Target, ribonuclease BN from Metallosphaera tengchongensis (possibly a single domain): MLNFDNMIWNKLVVYLDLRMKGKKVSFLNLGSSLGISDKSNKLNAIVFTISENENIDLNKVIEVLSFAKTMRIEALMAIVDKYGDITYYNLEEISLHK

Starting nanobody (VHH): QVQLQESGGGLVQAGGSLRLSCAASGRTFSIKIMGWFRQAPGKEREFVAAIVWEYGLTNYADSVKGRFTISRDNAKNTVYLQMNSLKPEDTAVYYCAAKTFSTGSSGYDYWGQGTQVTVSS

The predicted pose of the binder on its target:
């Protein structure tokens, strides 16, 4: 069961981490996703955020991958633990066998 | 459910500029991404540029980066491709495309009929 507070928490924690690393970050209206862009508004990546204890909704992952493929950008997954520590994965490296 | 019509193609000298337009009609509120593609005779269709409709975030093929600019006018449901510093290699039929999320399909869902761009040397 997904809690709105958990979605907001995941987005905020990842947003702050990326901003601290000097990235320009946008909130995308695509589930729990953020966009990484540059000063020219070029979109470089989409980041799907999820809690470490949350079941992965494959429909949402497919949606993010479709967006990334359509925009010709990278797709990343950011897994947030309860302490706010983040692990980033490249979704292209996790491609499904199907 | 979405119809796309390109305009603005033509003949132009190398080094010149041209602006393409793509007017969208129908269920335009469902559009999430608009893109431009091109196809030269005997070649496969290739990506040129895309824009995220709601946010104006863009991406470009390396071959056009710095020369082409994609933009949008939400009030007119129109996307533009400003092409500067044109080269003969840019000669192609240019297609407008739209992505919606009405289905789970990947890639662009709707395509225009294309507009010819010819760059003379």
């Amino acid at each position: 069961m997904l809690n709105f507070d958990n979605m907001i928490w995941n987005k905020l924690v990842v947003y702050l981490d990326l901003r601290m690393k000097g990235k320009k970050v946008s909130f995308l209206n695509l589930g729990s996703s953020l966009g990484i862009s540059d000063k020219s508004n070029k979109l470089n990546a989409i980041v799907f955020t999820i809690s470490e204890n949350e079941n992965i909704d494959l429909n949402k992952v497919i949606e993010v991958l479709s967006f990334a493929k359509t925009m010709r950008i990278e797709a990343l997954m950011a897994i947030v633990d309860k302490y706010g520590d983040i692990t980033y994965y490249n979704l292209e490296e996790i491609s499904l066998h199907k | 459910q979405v119809q796309l019509q390109e305009s603005g193609g033509g003949l132009v000298q190398a080094g010149g500029s041209l602006r393409l337009s793509c007017a969208a009609s129908g269920r335009t509120f469902s559009i999430k991404i608009m893109g431009w593609f091109r196809q030269a005779p005997g070649k496969e269709r290739e990506f040129v540029a895309a824009i995220v409709w709601e946010y104006g975030l863009t991406n470009y093929a390396d071959s056009v980066k710095g020369r082409f600019t994609i933009s949008r006018d939400n009030a007119k449901n129109t996307v533009y491709l400003q092409m500067n510093s044109l080269k003969p290699e840019d000669t192609a039929v240019y297609y407008c495309a739209a992505k919606t999320f009405s289905t789970g399909s990947s890639g662009y869902d709707y395509w225009g009929q294309g507009t010819q761009v010819t760059v003379s040397s």

The site comprised a helical stretch of the target from Asn59 to Met71, the adjoining Arg72 and Ile73, and strand and loop residues around Leu28 and Asn41. The nanobody's CDR1 and CDR2 covered target Phe67 and Met71, CDR2 also reached the loops, and CDR3 lay against the helix. Numbering is sequential along each chain rather than by an antibody scheme, and all mutations are in the nanobody. Every structure and effect described here was computed, not measured.

Trial 1 introduced Y55R+L57F+S105A into the starting sequence, the initial working design. In CDR2, Tyr55 had rested on target Leu28 and hydrogen-bonded to the Asn29 backbone, and Leu57 had packed against target Asn41 and Leu43; Ser105 in CDR3 had grazed target Ser66. The combination was predicted to be strongly deleterious and was discarded. No reliable binding pose emerged, and no single mutation could be blamed.

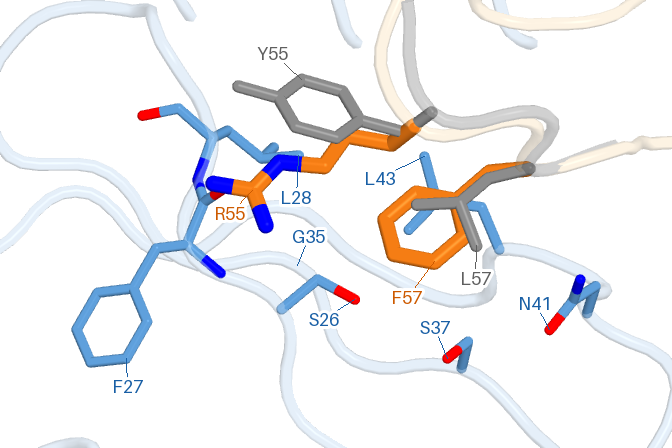
L57F and Y55R superposed on the earlier pose near target Leu28, Asn41 and Leu43, with old side chains in gray, new ones in orange and target residues in blue. Throughout, dashed lines are the polar contacts of just the one model drawn; the description keeps to bonds found in a majority of the models.

Trial 2, K99Y+F101Y+Y108N, altered CDR3. Lys99 and Tyr108 had flanked target Thr70, with Tyr108 hydrogen-bonding to its backbone, while Phe101 had contacted target Glu63. The predicted effect was strongly deleterious. The complex could not be modelled with confidence, perhaps because both side chains around Thr70 changed at once.

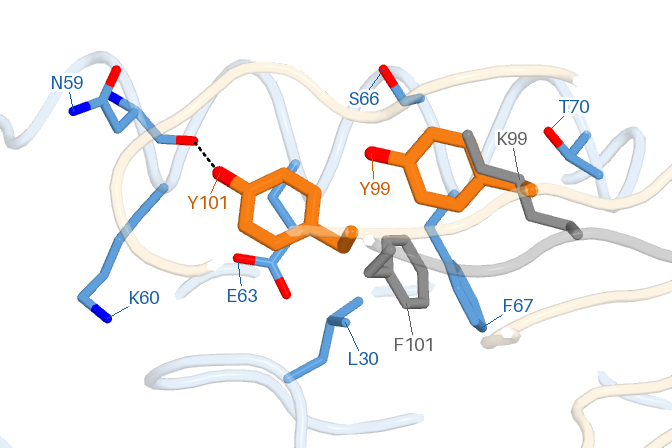
K99Y and F101Y beside target Glu63, Ser66, Phe67 and Thr70.

Trial 3 combined Y55Q+N59D+K99H, replacing the residues on target Leu28 and Thr70 along with the nanobody's Asn59, which had hydrogen-bonded to the backbone of target Met71 and Arg72. It was predicted to be deleterious. The nanobody adopted a different pose, with Asp59 forming a salt bridge to target Lys11 and His99 lying against target Val13 and Gly84. Aspartate cannot donate hydrogen bonds as asparagine does, which may have helped destabilize the original arrangement.

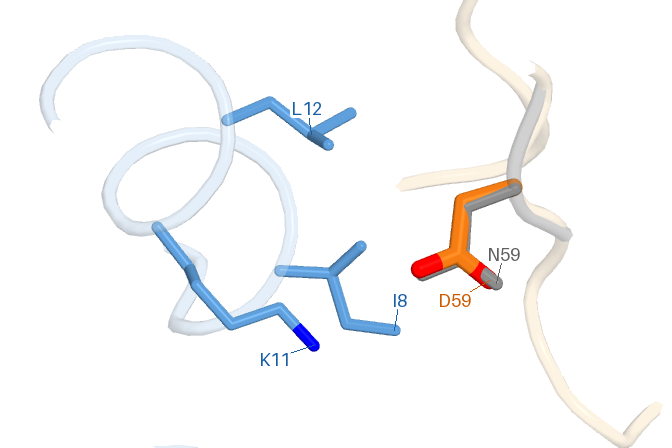
N59D near target Ile8, Lys11 and Leu12, with the two designs superposed.

Trial 4 tested L57T alone, shortening the side chain that lay against target Asn41 and Leu43. This mutation was predicted to be strongly deleterious and left no credible pose. Threonine is smaller and more polar than leucine, and probably could not supply the same packing.

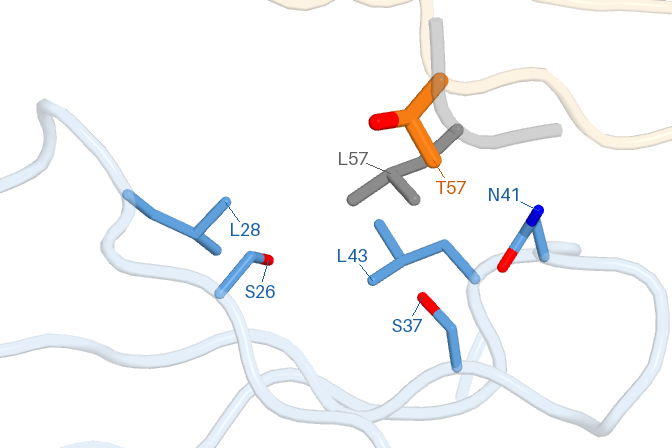
L57T among target Ser26, Leu28, Ser37, Asn41 and Leu43.

In trial 5, A50W+I51W+N59I+S105H replaced Ala50, which sat against target Met71, and the hydrogen-bonding Asn59. Ile51 and Ser105 had only brushed target Met71 and Ser66, respectively. The set was predicted to be strongly deleterious, and the nanobody's placement became uncertain. Crowding by tryptophan and loss of the asparagine amide were both plausible causes.

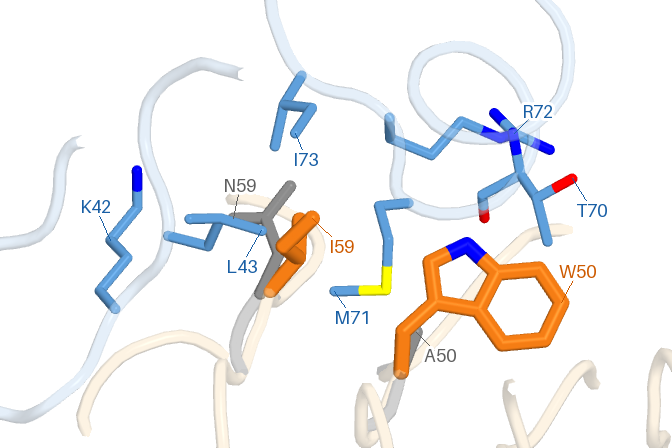
N59I and A50W superposed on the earlier pose near target Met71, Arg72 and Ile73.

Trial 6 made the single CDR1 mutation I33T, where isoleucine had spanned target Phe67, Thr70 and Met71. The prediction was a deleterious effect. Thr33 retained only the Thr70 contact, and a new hydrogen bond from nanobody Asn59 to target Lys42 did not compensate. The hydrophobic Phe67 and Met71 surface apparently needed the larger, nonpolar side chain.

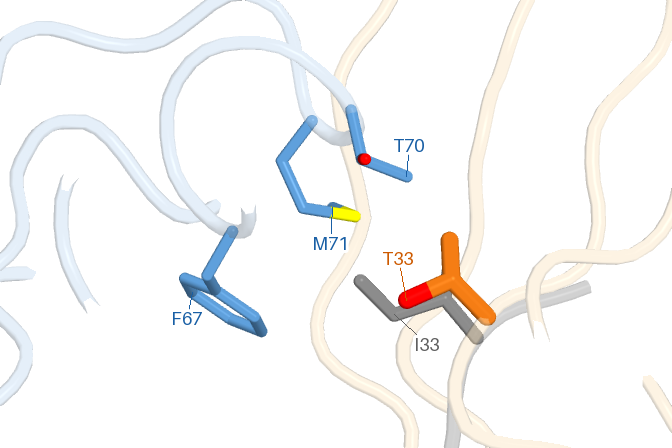
I33T facing target Phe67, Thr70 and Met71.

Trial 7 applied Y55F+N59G+G107P+Y108W. Tyr55, Asn59 and Tyr108 had each hydrogen-bonded to the target backbone, and Gly107 had lightly touched target Thr70. Together the mutations were predicted to be strongly deleterious. No dependable pose remained, consistent with the loss of both tyrosine hydroxyls and the amide, although proline may also have distorted CDR3.

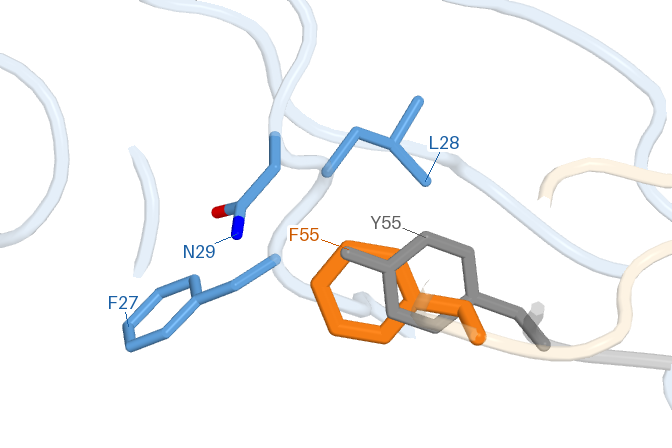
Y55F beside target Phe27, Leu28 and Asn29.

Trial 8, I33V+Y55F+T58N+Y108L, changed the isoleucine on the hydrophobic patch, the same tyrosines, and Thr58, whose backbone had paired with that of target Asn41 and Leu43. A strongly deleterious effect was predicted, with no well-defined complex. Reduced packing and missing hydroxyls may both have contributed.

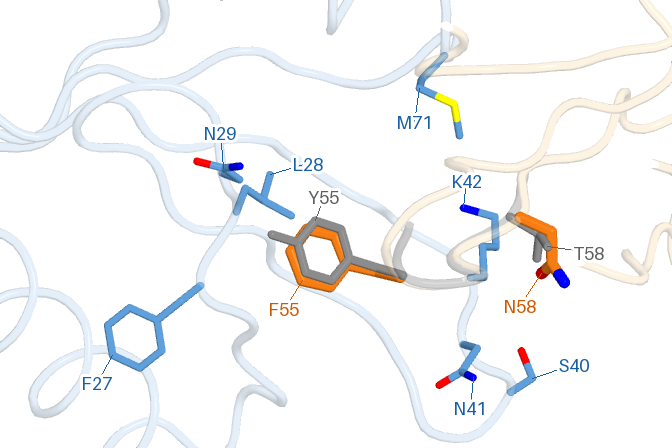
Y55F and T58N superposed on the earlier pose near target Leu28, Asn29, Asn41 and Lys42.

Trial 9 tested F101L, replacing the aromatic ring that lay against target Glu63. The mutation was predicted to be beneficial and entered the working design. Leu101 made no persistent target contact, but Lys99 gained a hydrogen bond to target Ser66, and the Ser106 backbone gained one to target Thr70. Removing the ring may have let CDR3 settle more favorably along the helix.

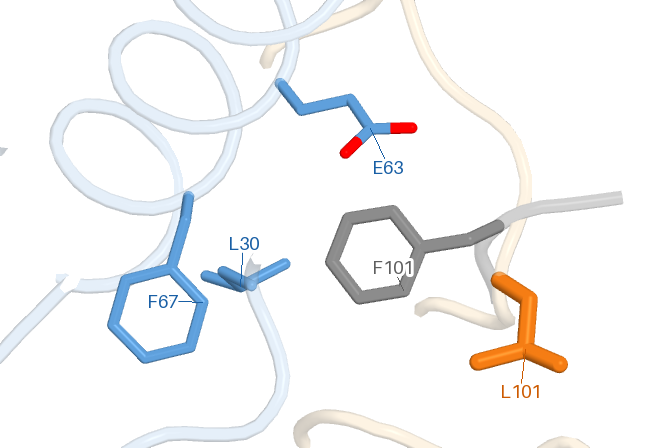
F101L near target Leu30, Glu63 and Phe67.

Trial 10 introduced L57T into this updated design, where Leu57 still contacted target Asn41 and Leu43. It was predicted to be strongly deleterious, again without a trustworthy pose. The CDR3 adjustment evidently did not relieve the dependence on leucine.

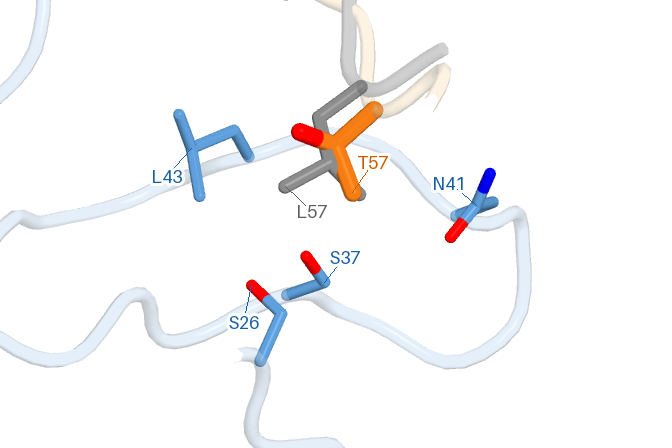
L57T beside target Ser26, Ser37, Asn41 and Leu43.

Trial 11 combined K32L+G104L+S106D. Lys32 in CDR1 had skimmed target Asn29, and Gly104 had skimmed target Ile62 and Ser66. Ser106 had packed against target Lys69 while its backbone bonded to Thr70. The combination was predicted to be beneficial and became the working design. Leu32 now lay on target Phe67, Asp106 formed a salt bridge with target Lys69, and Leu104 found no stable partner. A like-charge approach between nanobody Lys65 and target Lys42 also disappeared. Added hydrophobic coverage and better charge pairing were likely explanations, but their contributions were not separated.

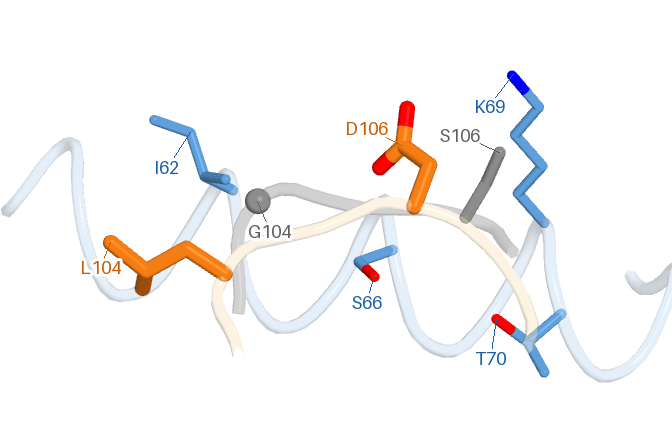
S106D and G104L beside target Ile62, Ser66, Lys69 and Thr70.

Trial 12 placed L57T in the new background, again removing the leucine on target Asn41 and Leu43. Its predicted effect was strongly deleterious. A pose was obtained this time, in which Thr57 only grazed those residues and target Ser26, Ser37 and Met71. Gly56 and Thr58 gained hydrogen bonds to target Asn41, but Lys65 again approached target Lys42. The extra polar contacts seemed a poor substitute for close nonpolar packing.

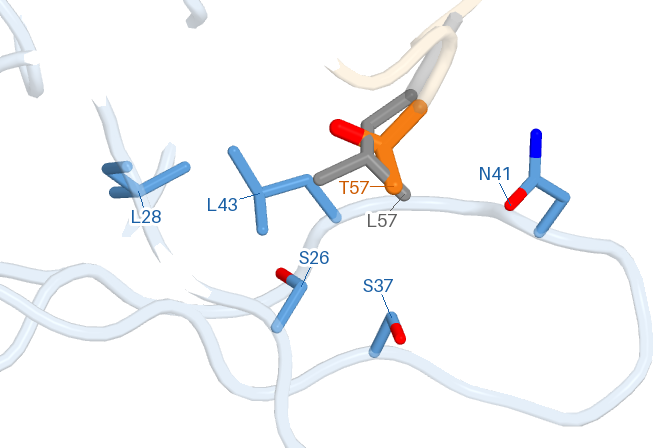
L57T surrounded by target Ser26, Leu28, Ser37, Asn41 and Leu43.

Trial 13 isolated N59Y, exchanging the amide that bonded to the backbone of target Met71 and Arg72. Tyrosine was predicted to be strongly deleterious, and no convincing pose was found. As with aspartate, isoleucine and glycine earlier, the replacement probably could not reproduce asparagine's hydrogen-bonding geometry.

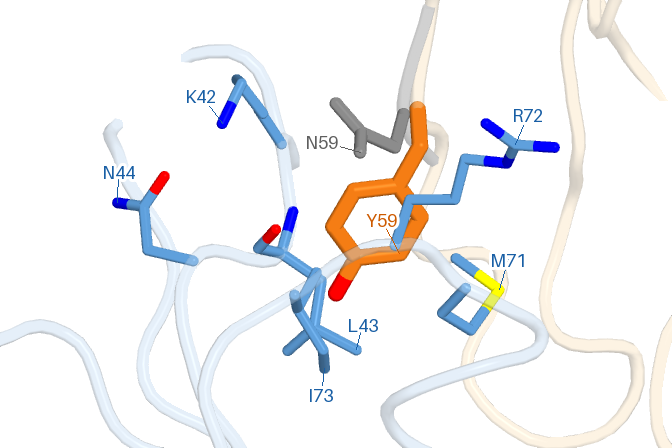
N59Y superposed on the earlier pose near target Lys42, Met71 and Arg72.

In trial 14, L32I+L57K+G107K altered the leucine on target Phe67, the leucine on target Asn41 and Leu43, and the glycine bordering target Thr70. The variant was predicted to be strongly deleterious and could not be placed reliably. A charged residue at position 57 was a likely cause, given that position's sensitivity, though the other mutations may have contributed.

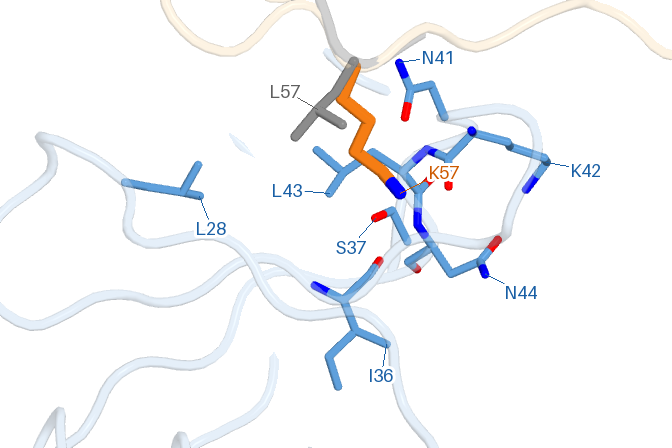
L57K superposed on the earlier pose near target Ser37, Asn41, Lys42 and Leu43.

Trial 15, L57S+T103S+D106S, replaced Leu57, the salt-bridging Asp106, and Thr103, which had no consistent target contact. The outcome was predicted to be strongly deleterious. Ser57 retained packing only with target Leu43, and Ser103 brushed target Ser66. Ser106 still touched target Lys69 and bonded through its backbone to Thr70, but the salt bridge was gone. Tyr55 lost its bond to target Asn29, while Gly56 gained one to target Asn41. The lost packing and charge pairing probably outweighed the gains.

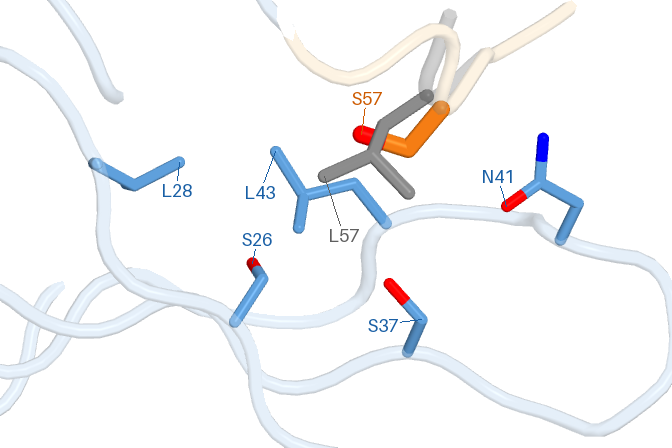
L57S near target Ser26, Leu28, Ser37, Asn41 and Leu43.

Trial 16 introduced Y55E+S102R+T103S+L104M. Tyr55 had packed on target Leu28 and bonded to the backbone of target Phe27 and Asn29, whereas the CDR3 residues had no lasting contacts. The set was predicted to be beneficial and was retained. Glu55 preserved the Leu28 and Asn29 interactions, and Arg102 lightly touched target Glu63. The Ser103 backbone bonded to target Ser66, and Met104 packed against target Asn59, Ile62 and Glu63. Fuller engagement of the helix may explain the gain, although no mutation could be credited individually.

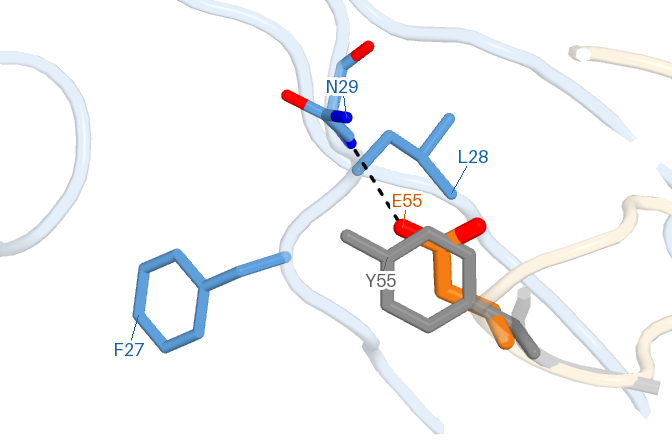
Y55E beside target Phe27, Leu28 and Asn29.

This variant was the best overall. It carried K32L+Y55E+F101L+S102R+T103S+G104M+S106D, had a confidently modelled interface, and was predicted to be a large improvement over the starting nanobody.

Final design: QVQLQESGGGLVQAGGSLRLSCAASGRTFSILIMGWFRQAPGKEREFVAAIVWEEGLTNYADSVKGRFTISRDNAKNTVYLQMNSLKPEDTAVYYCAAKTLRSMSDGYDYWGQGTQVTVSS

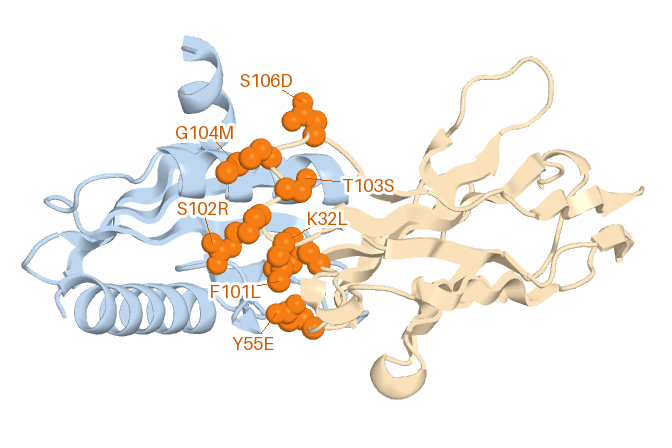
The final complex, with the target in pale blue, the nanobody in pale orange and side chains that differ from the start as orange spheres.

Overall, the predictions favored nonpolar coverage of target Phe67 and Met71, supplied by Leu32, Ile33, Ala50 and Val52, with framework Phe47 against target Arg72. In CDR2, they favored leucine at 57 against target Asn41 and Leu43, backbone pairing through Thr58, and asparagine at 59 to engage the backbone of target Met71 and Arg72. Position 55 accommodated tyrosine or glutamate, each able to contact target Leu28 and hydrogen-bond to Asn29.

Along the helix, the favored CDR3 kept Lys99 and Tyr108 around target Thr70 and made backbone hydrogen bonds to target Ser66 and Thr70. Leucine was preferred to phenylalanine at 101, while an acidic residue at 106 opposite target Lys69 and methionine at 104 were supported only in combination with other mutations. The clearest changes to avoid were threonine at 33 or 57 and tyrosine at 59, and every other replacement tried at 57 or 59 also occurred in a variant predicted to be deleterious.